How does a small protein hold on to a surface that is oily in the middle and charged around the edges? That is the problem at this largely helical site on a sulfate transporter from Pseudomonadota. Covering its nonpolar side chains frees them from water, but any charged group buried along the way needs a new partner.

The target sequence, possibly a single domain of the transporter: MNHAVQQHIPEGYLQDQAGRLVPIELIDEIDLTRNDLVQEIVIKARELQQAMATFKLNTLGDISAFVDLSAERYSVKMGGKKGNISLLSYDGKYKIQRAISEYIVFDERLQVAKELIDGCIHRWAEGSDNKIKVLVDHAFQVDKEGNISTGRVLGLRRIKIDDSEWSKAMAAIADSIQIAGSKTYVRLYERVGESEQYQPISLDIAAL

The starting binder, a 68-residue miniprotein: SNLTWQDYVWLYTQELLIAAKNGDRDEAIRITRKAIAVLEAAYDDPDADINEVNFLKQVFEELLEDLQ

Folding the sequences together gives this model.
């Protein structure tokens, strides 16, 4: 099953953008042609997507098997699958990198950290320049939906300041971190001519 | 590494507040210039709200003049 799926659409009908079933004979020919083109392109794109997923899985397995073999030769037990690995072909023309990135989420203690951060910022902003107040107020108005991004939270941890409430907030952020999983990345490179530089072998259609 | 221009300006705003709290005028200038540079680049972002970019840039530029 892995071609275009016509679930819940009876034969002789197409579903429009509002979710309504429209008999095909009532649809303009150009609209049908456009639909066919898009569907055909998506089917082929999904085949490529599946092939890339299989390639990634097999490549990561082969890299892991090699790393284990290499560690055994030097009588080193490589526990865990952490760390970035870079493998070069013998002639140096090709480079393969495996990177393992753990991604995190925050538990409920993040809300405690946000309250402490808000307290610090309000305390400091009361005595600050009016233009800085405008900037701070703007920042929190656009964040009113309550979803502080992971990048912003991690960026805040980089700020070094000697303040006891800030230190409590940073500790609460650190305590709230839960490792939700990991992503493994494979990057492929080829050497540019005979130079010392490598360029990616990109599988991103936008980059081809 | 996938931070938006809004994320950078947000972080610089907090760093600026802290620099001002510490009386570190040179640091405040450095941060303000970084924020302006990010906002200058944001004009090339097709999803950027140009009115927001103009507003923020004007405030940072006026602040920079006050700090110098």
């Amino acid at each position: 099953m892995n071609h275009a799926v016509q679930q819940h659409i009876p034969e002789g009908y197409l579903q429009d953008q509002a979710g309504r079933l429209v008999p095909i004979e009532l649809i303009d020919e150009i609209d049908l042609t456009r639909n066919d083109l898009v569907q055909e392109i998506v089917i082929k794109a999904r085949e490529l997507q599946q092939a890339m997923a299989t390639f990634k899985l097999n490549t990561l397995g082969d890299i892991s098997a090699f790393v284990d073999l290499s560690a055994e030769r030097y009588s080193v037990k490589m526990g865990g699958k952490k760390g970035n690995i870079s493998l070069l072909s013998y002639d140096g023309k090709y480079k393969i990198q495996r990177a393992i990135s753990e991604y995190i989420v925050f538990d409920e203690r993040l809300q405690v950290a946000k309250e402490l951060i808000d307290g610090c910022i309000h305390r400091w902003a009361e005595g600050s320049d009016n233009k800085i107040k405008v900037l701070v107020d703007h920042a929190f108005q656009v964040d009113k939906e309550g979803n502080i991004s992971t990048g912003r939270v991690l960026g805040l941890r980089r700020i070094k300041i000697d303040d006891s409430e800030w230190s409590k907030a940073m500790a609460a952020i650190a305590d709230s971190i839960q490792i939700a999983g990991s992503k493994t990345y494979v990057r492929l490179y080829e050497r540019v001519g005979e130079s010392e530089q490598y360029q990616p072998i990109s599988l991103d259609i936008a980059a081809l | 590494s996938n931070l938006t221009w809004q994320d950078y300006v947000w972080l610089y705003t907090q760093e600026l507040l802290i620099a001002a709290k510490n009386g570190d005028r040179d640091e405040a200038i450095r941060i303000t210039r970084k924020a302006i540079a990010v906002l200058e680049a944001a004009y090339d972002d097709p999803d950027a709200d140009i009115n927001e970019v103009n507003f923020l840039k004007q405030v940072f530029e006026e602040l920079l003049e006050d700090l110098q």

The binder meets the site mainly through its first and third helices. All structures and binding effects here are predicted by computer, not measured in a laboratory. Each variant is built on, and compared with, the baseline, meaning the best design up to that point.

Could changing Asp7 to Met and Leu17 to Arg, both in the binder's first helix, weaken the interaction? Yes, it is predicted to weaken it greatly. In the baseline, Asp7 forms a salt bridge with the target's Arg152, and Leu17 nestles among the target's Ile121, Trp124, Ala125, Ile132 and Val136. The variant yields no reliable bound structure. Met cannot keep the salt bridge and Arg brings charge into an oily pocket, so either substitution could be responsible.

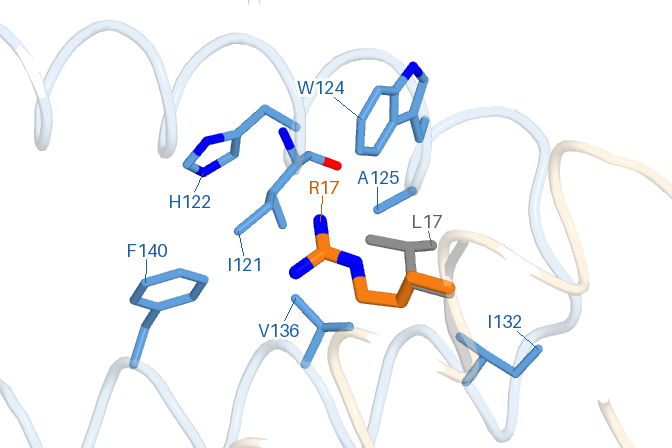
Leu17 to Arg near the target's Ile121, Trp124 and Val136, overlaid on the baseline pose, with the old side chain gray, the new one orange and target residues blue. Throughout, dashed lines are the polar contacts of just the one model drawn; the discussion ignores those that don't recur across predictions.

Will the target be bound less tightly after changing only Leu17 to Asp? Yes, far less tightly, the prediction says. Again the binder cannot be placed with confidence. Asp probably fills the pocket poorly, and its carboxylate would have to shed water with no positive partner to compensate.

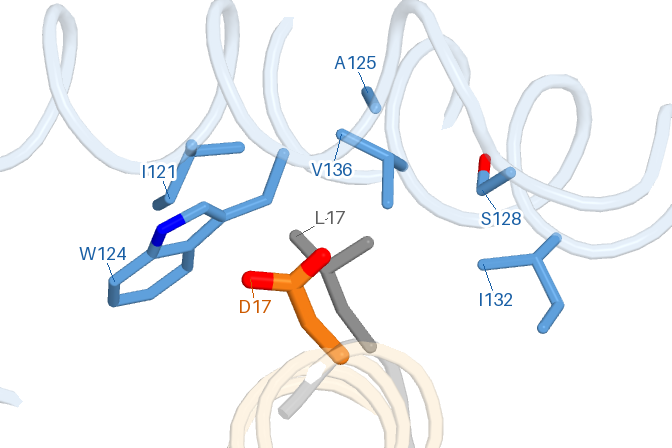
Leu17 to Asp, overlaid on the baseline pose, near the target's Ile121, Trp124 and Ile132.

Does changing Leu11 to Asp and Leu17 to Phe leave binding better or worse than the baseline? Much worse, as modelled, with no dependable complex. Leu11, also in the first helix, lies against the target's Arg152, Gly155 and Leu156. Asp may suit that partly nonpolar spot badly, or the rigid Phe ring may not fit Leu17's pocket. This variant cannot separate the two.

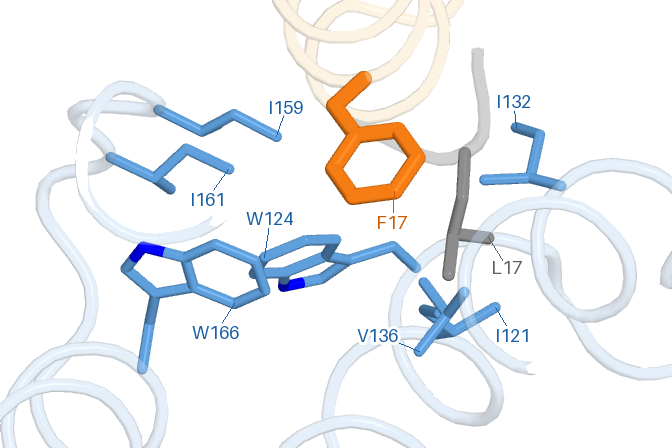
Leu17 to Phe among the target's Ile121, Trp124, Val136 and Trp166.

Could changing Leu17 to Tyr weaken the interaction? Yes, a severe weakening is expected. No trustworthy binding arrangement emerges for this single substitution. Tyr is bulky, flat and tipped with a hydroxyl, so the pocket seems to favor Leu's compact shape as well as its nonpolar character.

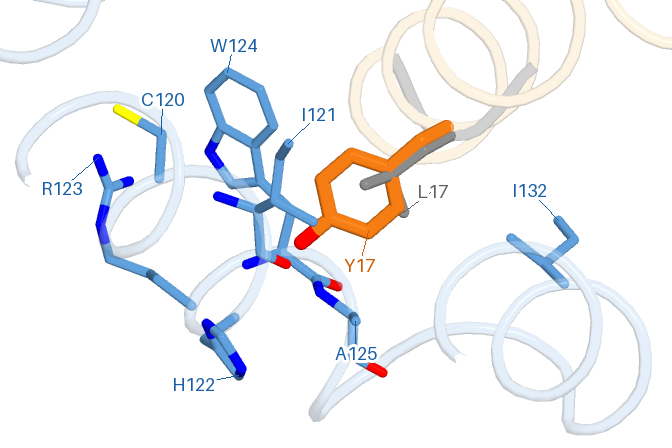
Leu17 to Tyr, overlaid on the baseline pose, beside the target's Ile121, Trp124 and Ala125.

Will the target be bound less tightly after changing Leu16 to Met? Yes, computed binding is weaker. Both side chains reach from the first helix to the target's Ile132, so the contacts do not explain the loss. Possibly the more flexible Met pays more to hold still for the same contact.

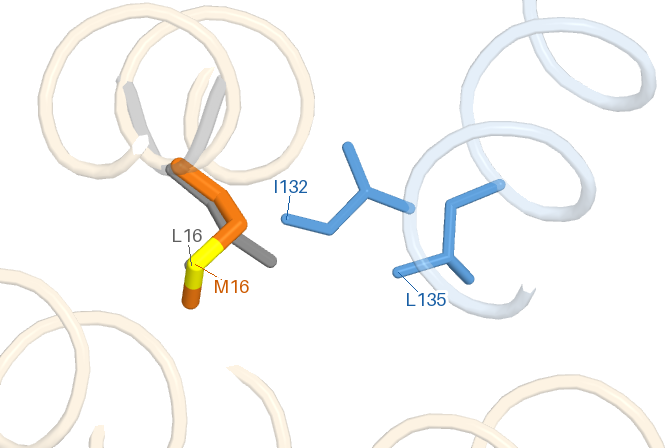
Leu16 to Met near the target's Ile132 and Leu135.

Does changing Glu62 to Gln, in the third helix, leave binding better or worse? Neither; predicted binding is about equal, and Glu stays. Both residues rest against the target's Lys131. Since the binder's Asp66 supplies the salt bridge to that lysine, the charge at position 62 appears dispensable.

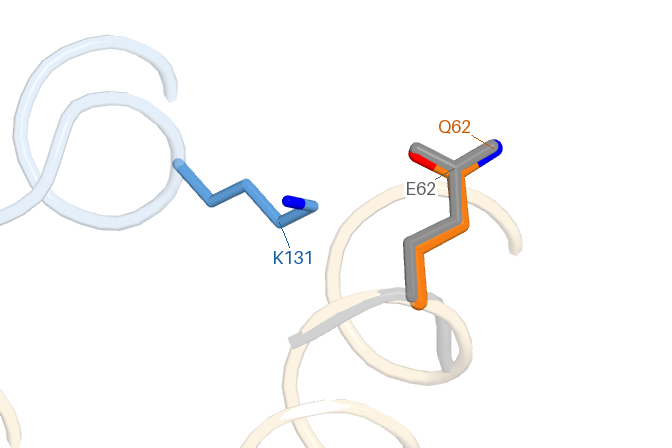
Glu62 to Gln beside the target's Lys131.

Could changing Lys21 to His weaken the interaction? Unlikely; it is predicted to strengthen it, and this variant becomes the baseline. Lys21, in the first helix, leans on the target's Trp124 and Ile161. His gives up Ile161 but keeps Trp124 and forms a hydrogen bond with it. A compact ring that offers both a flat face and polar nitrogens plausibly suits this edge of the oily patch.

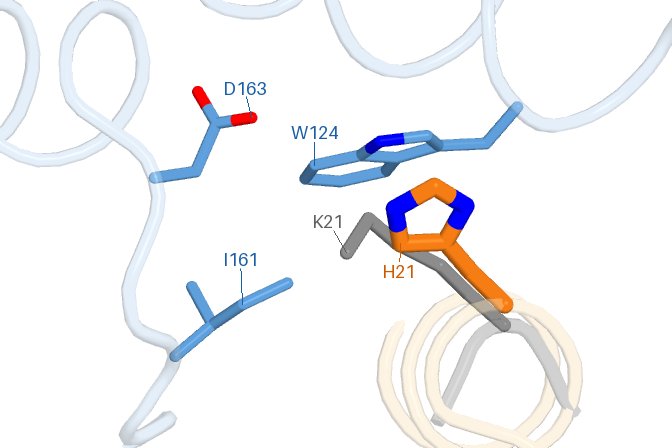
Lys21 to His with the target's Trp124, Ile161 and Asp163.

Will the target be bound less tightly after changing Leu11 to Met and Ile50 to Pro? No, much more tightly in the prediction, and both substitutions join the baseline. Met11 abandons Leu's contacts with the target's Arg152, Gly155 and Leu156, while position 50, in the third helix, has no lasting contact before or after.

Instead, the binder settles differently. Its Gln14 moves from the target's Leu156 to Ile159, its Ala20 reaches Trp124, and its His21 reaches Ile161. Meanwhile its Leu3 leaves Gly151 and its Trp10 leaves Ile148. The gain may come from this reseating, but neither substitution can be credited alone.

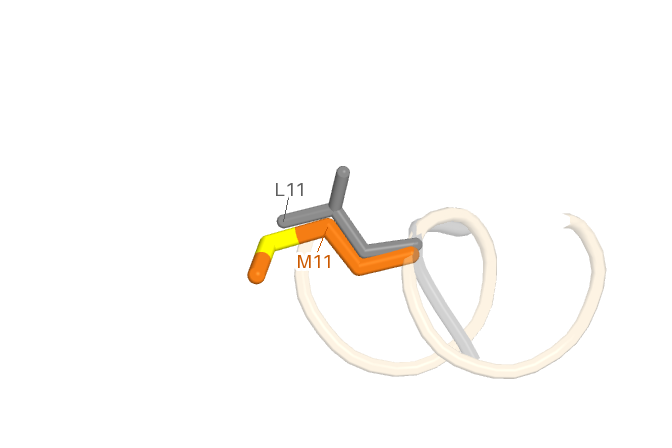
Leu11 to Met, with the old binder overlaid on the new pose and no target residue near enough to draw.

Does changing Val59 to Asp and Asp66 to Glu, both in the third helix, leave binding better or worse? Far worse, by computation. Val59 covers the target's Lys131, Val134 and Leu135, whereas Asp59 only hydrogen-bonds to His138. Glu66 still touches Lys131, but the salt bridge passes to the binder's Glu62. The binder's Glu52 also loses His138, and its Phe55 loses Val134. Trading nonpolar cover for a charge is a likely cost, though Glu66 may contribute.

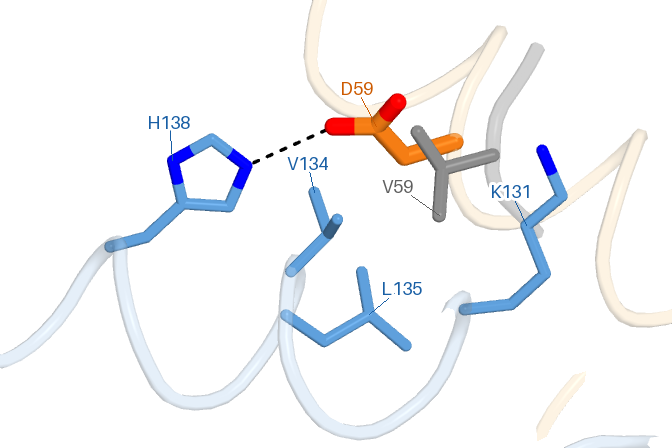
Val59 to Asp near the target's Lys131, Val134, Leu135 and His138.

Could changing His21 back to Lys weaken the interaction? Yes, it is expected to. In the reseated baseline, His21 touches the target's Trp124 and Ile161 and hydrogen-bonds to the backbone of Asp162. Lys keeps the nonpolar contacts and reaches Asp163, but loses the hydrogen bond. This supports the idea that His earns its place by combining packing with a well-aimed polar contact.

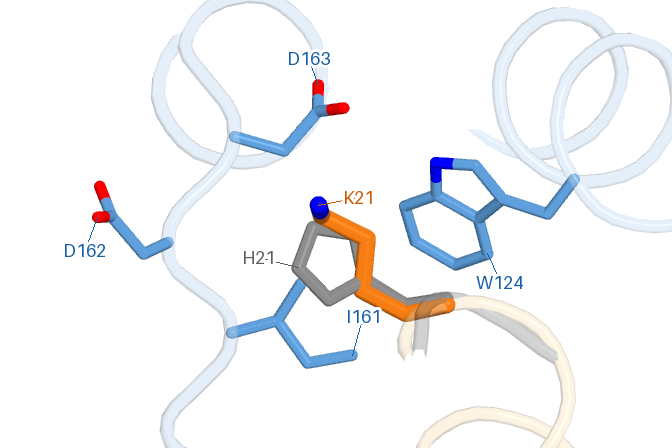
His21 to Lys with the target's Trp124, Ile161, Asp162 and Asp163.

Will the target be bound less tightly after changing Gln6 to Glu? Yes, modelled binding is far weaker. Either residue, early in the first helix, only grazes the target's Arg152, so the new charge gains no salt bridge. The binder moves, and its Gln14, Ala20 and His21 lose the contacts won in the reseating, while its Met11, Gln14 and Leu16 find others. The local contacts do not show why it moves.

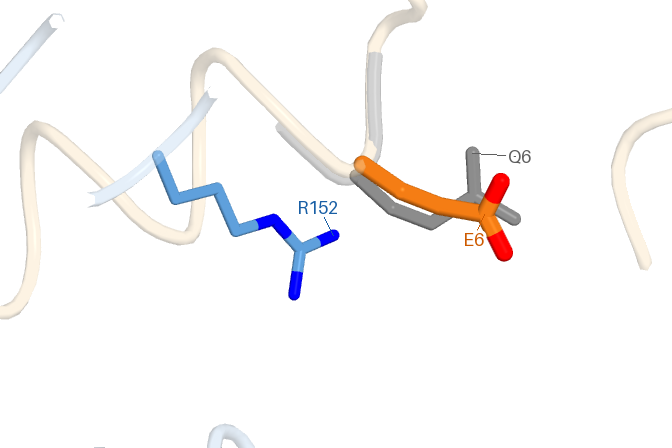
Gln6 to Glu near the target's Arg152, with the old binder overlaid on the new pose.

Does changing Trp10 to Tyr leave binding better or worse? Much worse, the model predicts. From the first helix, Trp10 spans the target's Ala139, Arg152 and Leu156 and hydrogen-bonds to the Arg152 backbone. Tyr keeps Ala139 but otherwise meets Asp143 and Ile148, and the binder's His21 loses its bond to Asp162. The broad indole and its NH apparently do a job that Tyr cannot copy.

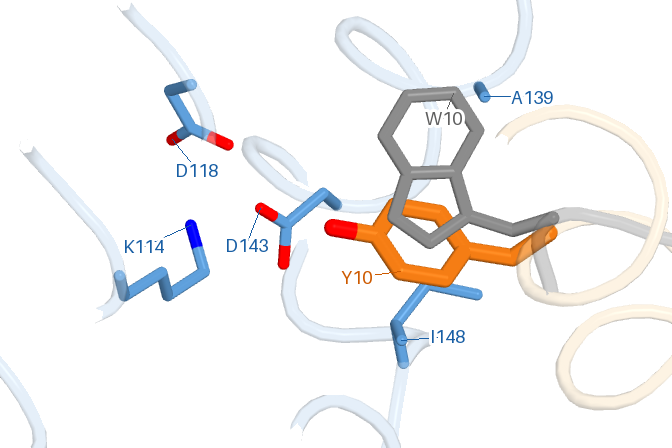
Trp10 to Tyr near the target's Ala139, Asp143 and Ile148, with the old binder overlaid on the new pose.

Could changing Gln14 to Asn weaken the interaction? Unlikely; predicted strength stays similar, and Gln is kept. The shorter amide still reaches from the first helix to the target's Ile159, suggesting some freedom in length. The binder's Ala20 slips off Trp124 at no evident cost.

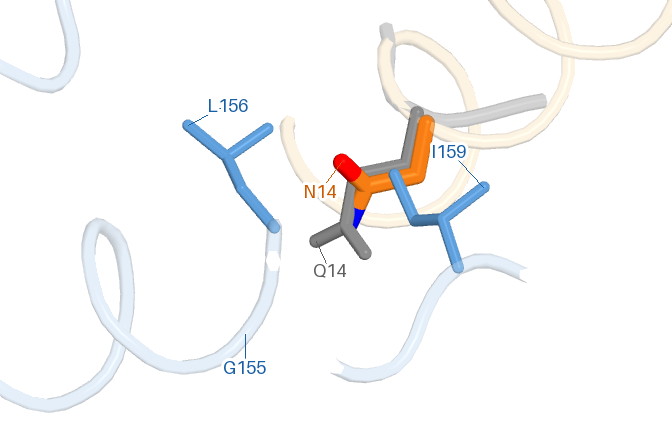
Gln14 to Asn beside the target's Gly155, Leu156 and Ile159.

Will the target be bound less tightly after changing Gln6 to Leu and Leu63 to Phe? Yes, a large drop is predicted. Leu6 picks up the target's Val142. In the third helix, Phe63 retains Leu's contacts with the target's Lys131 and Ile132 but swaps Ser128 for Asp129, and the binder's Ala20 leaves Trp124. Added bulk may disturb the fit, though the contacts do not single out either substitution.

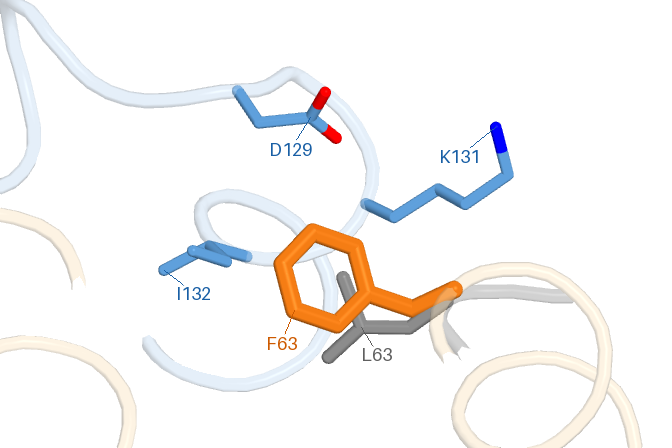
Leu63 to Phe near the target's Asp129, Lys131 and Ile132, with the old binder overlaid on the new pose.

Does changing Leu63 to Glu and Leu67 to Thr leave binding better or worse? Worse, as computed. Glu63 keeps the target's Lys131 without forming a salt bridge, and loses Ser128 and Ile132. At the end of the third helix, Thr67 gives up Leu's faint contact with Ser128. Reduced nonpolar cover probably matters, even though the binder's Leu17 now reaches Ile132.

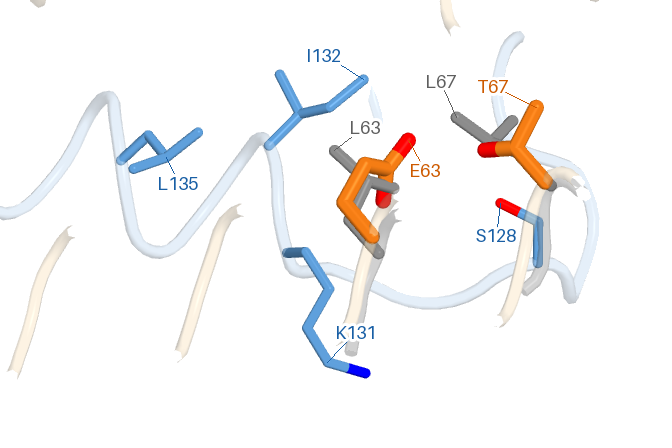
Leu63 to Glu and Leu67 to Thr near the target's Ser128, Lys131 and Ile132.

Could changing Leu17 to Met and Leu56 to Tyr weaken the interaction? Yes, weaker binding is predicted. Met17 stays against the target's Ile121, Val136 and Trp166 but loses Trp124. Leu56, in the third helix, touches the target's His138; Tyr adds a hydrogen bond to it and reaches Leu135. However, the binder's Glu52 loses its own bond to His138, so Tyr may merely replace an existing partner. Either substitution could account for the decline.

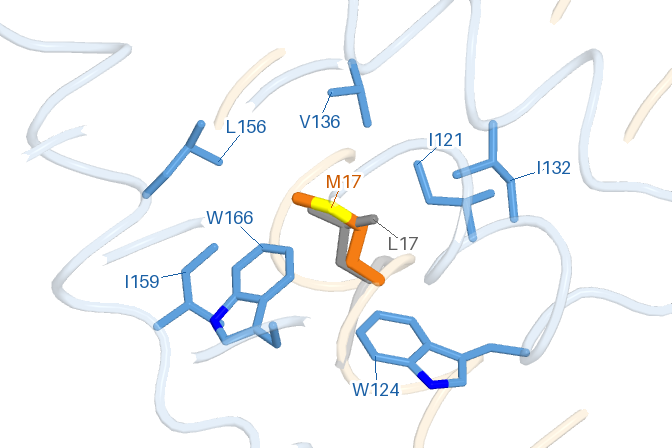
Leu17 to Met among the target's Ile121, Trp124, Val136 and Trp166.

Will the target be bound less tightly after changing His21 to Asp and Phe55 to Met? Yes, far less tightly in the model. Asp21 keeps the target's Trp124 and Ile161 and hydrogen-bonds to Trp124, but loses the Asp162 backbone bond and sits near the like-charged Asp163. In the third helix, Met55 touches the target's His138 where Phe touched Val134. Repulsion and lost nonpolar packing are both plausible causes.

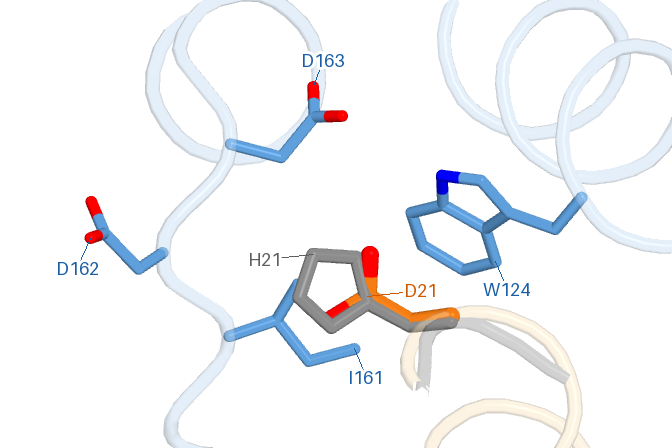
His21 to Asp with the target's Trp124, Ile161, Asp162 and Asp163.

Does changing Ala20 to Val leave binding better or worse? Far worse, according to the prediction. Ala20, in the first helix, sits against the target's Trp124, while Val meets Ile132 instead. The binder shifts and makes new contacts, but its Gln14 loses Ile159 and its His21 loses both Ile161 and the Asp162 backbone bond. The branched side chain seems too large for the baseline's close fit.

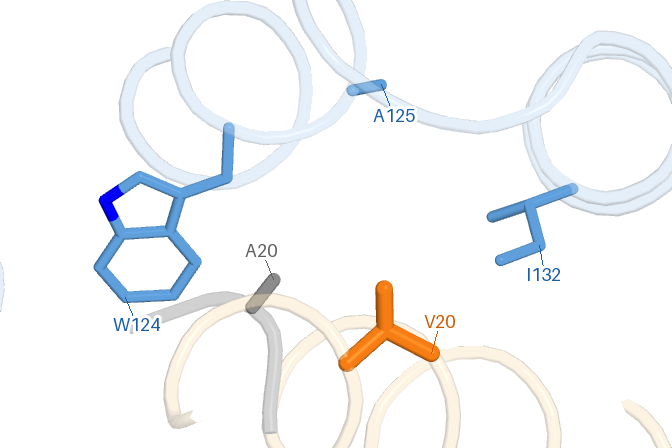
Ala20 to Val near the target's Trp124, Ala125 and Ile132.

Which design comes out best overall? It is the one combining Lys21 to His, Leu11 to Met and Ile50 to Pro, with a confidently modelled interface and far better predicted binding than the start.

Its sequence: SNLTWQDYVWMYTQELLIAAHNGDRDEAIRITRKAIAVLEAAYDDPDADPNEVNFLKQVFEELLEDLQ

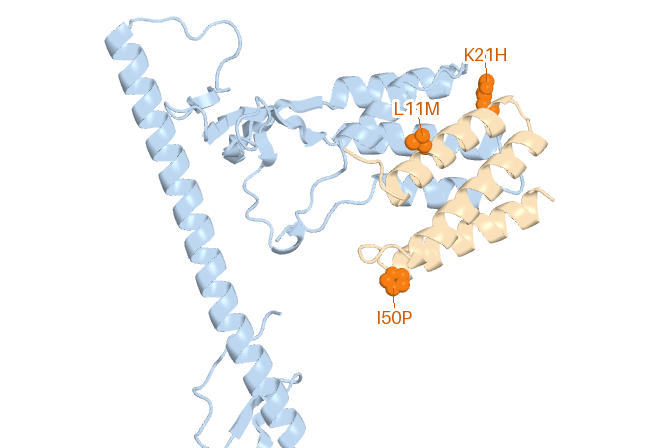
The final complex, with the target pale blue, the binder pale orange and side chains that differ from the start as orange spheres.

What does this target want from a binder? Along the first helix, the predictions favor Leu17 in the pocket lined by the target's Ile121, Trp124, Val136 and Trp166, a small Ala20 beside Trp124, and side chains that pack while hydrogen-bonding to the target's backbone, namely Trp10 and His21. They prefer Leu to Met at 16, and favor Met11 and Pro50 as a pair, although neither holds a lasting contact.

Along the third helix, the favored design keeps nonpolar Phe55, Val59 and Leu63 over the target's stretch from Lys131 to Leu135, though these were changed only in pairs. Polar partners line the rim: binder Asp7 with target Arg152, Glu52 with His138, and Asp66 with Lys131. Asn at 14 and Gln at 62 are tolerated.

The predictions argue against charge or aromatic bulk at 17, a larger residue at 20, Tyr at 10 and Glu at 6. Less directly, they also disfavor acids at 21, 59 and 63, where a carboxylate would sit near the target's own acids or replace nonpolar cover.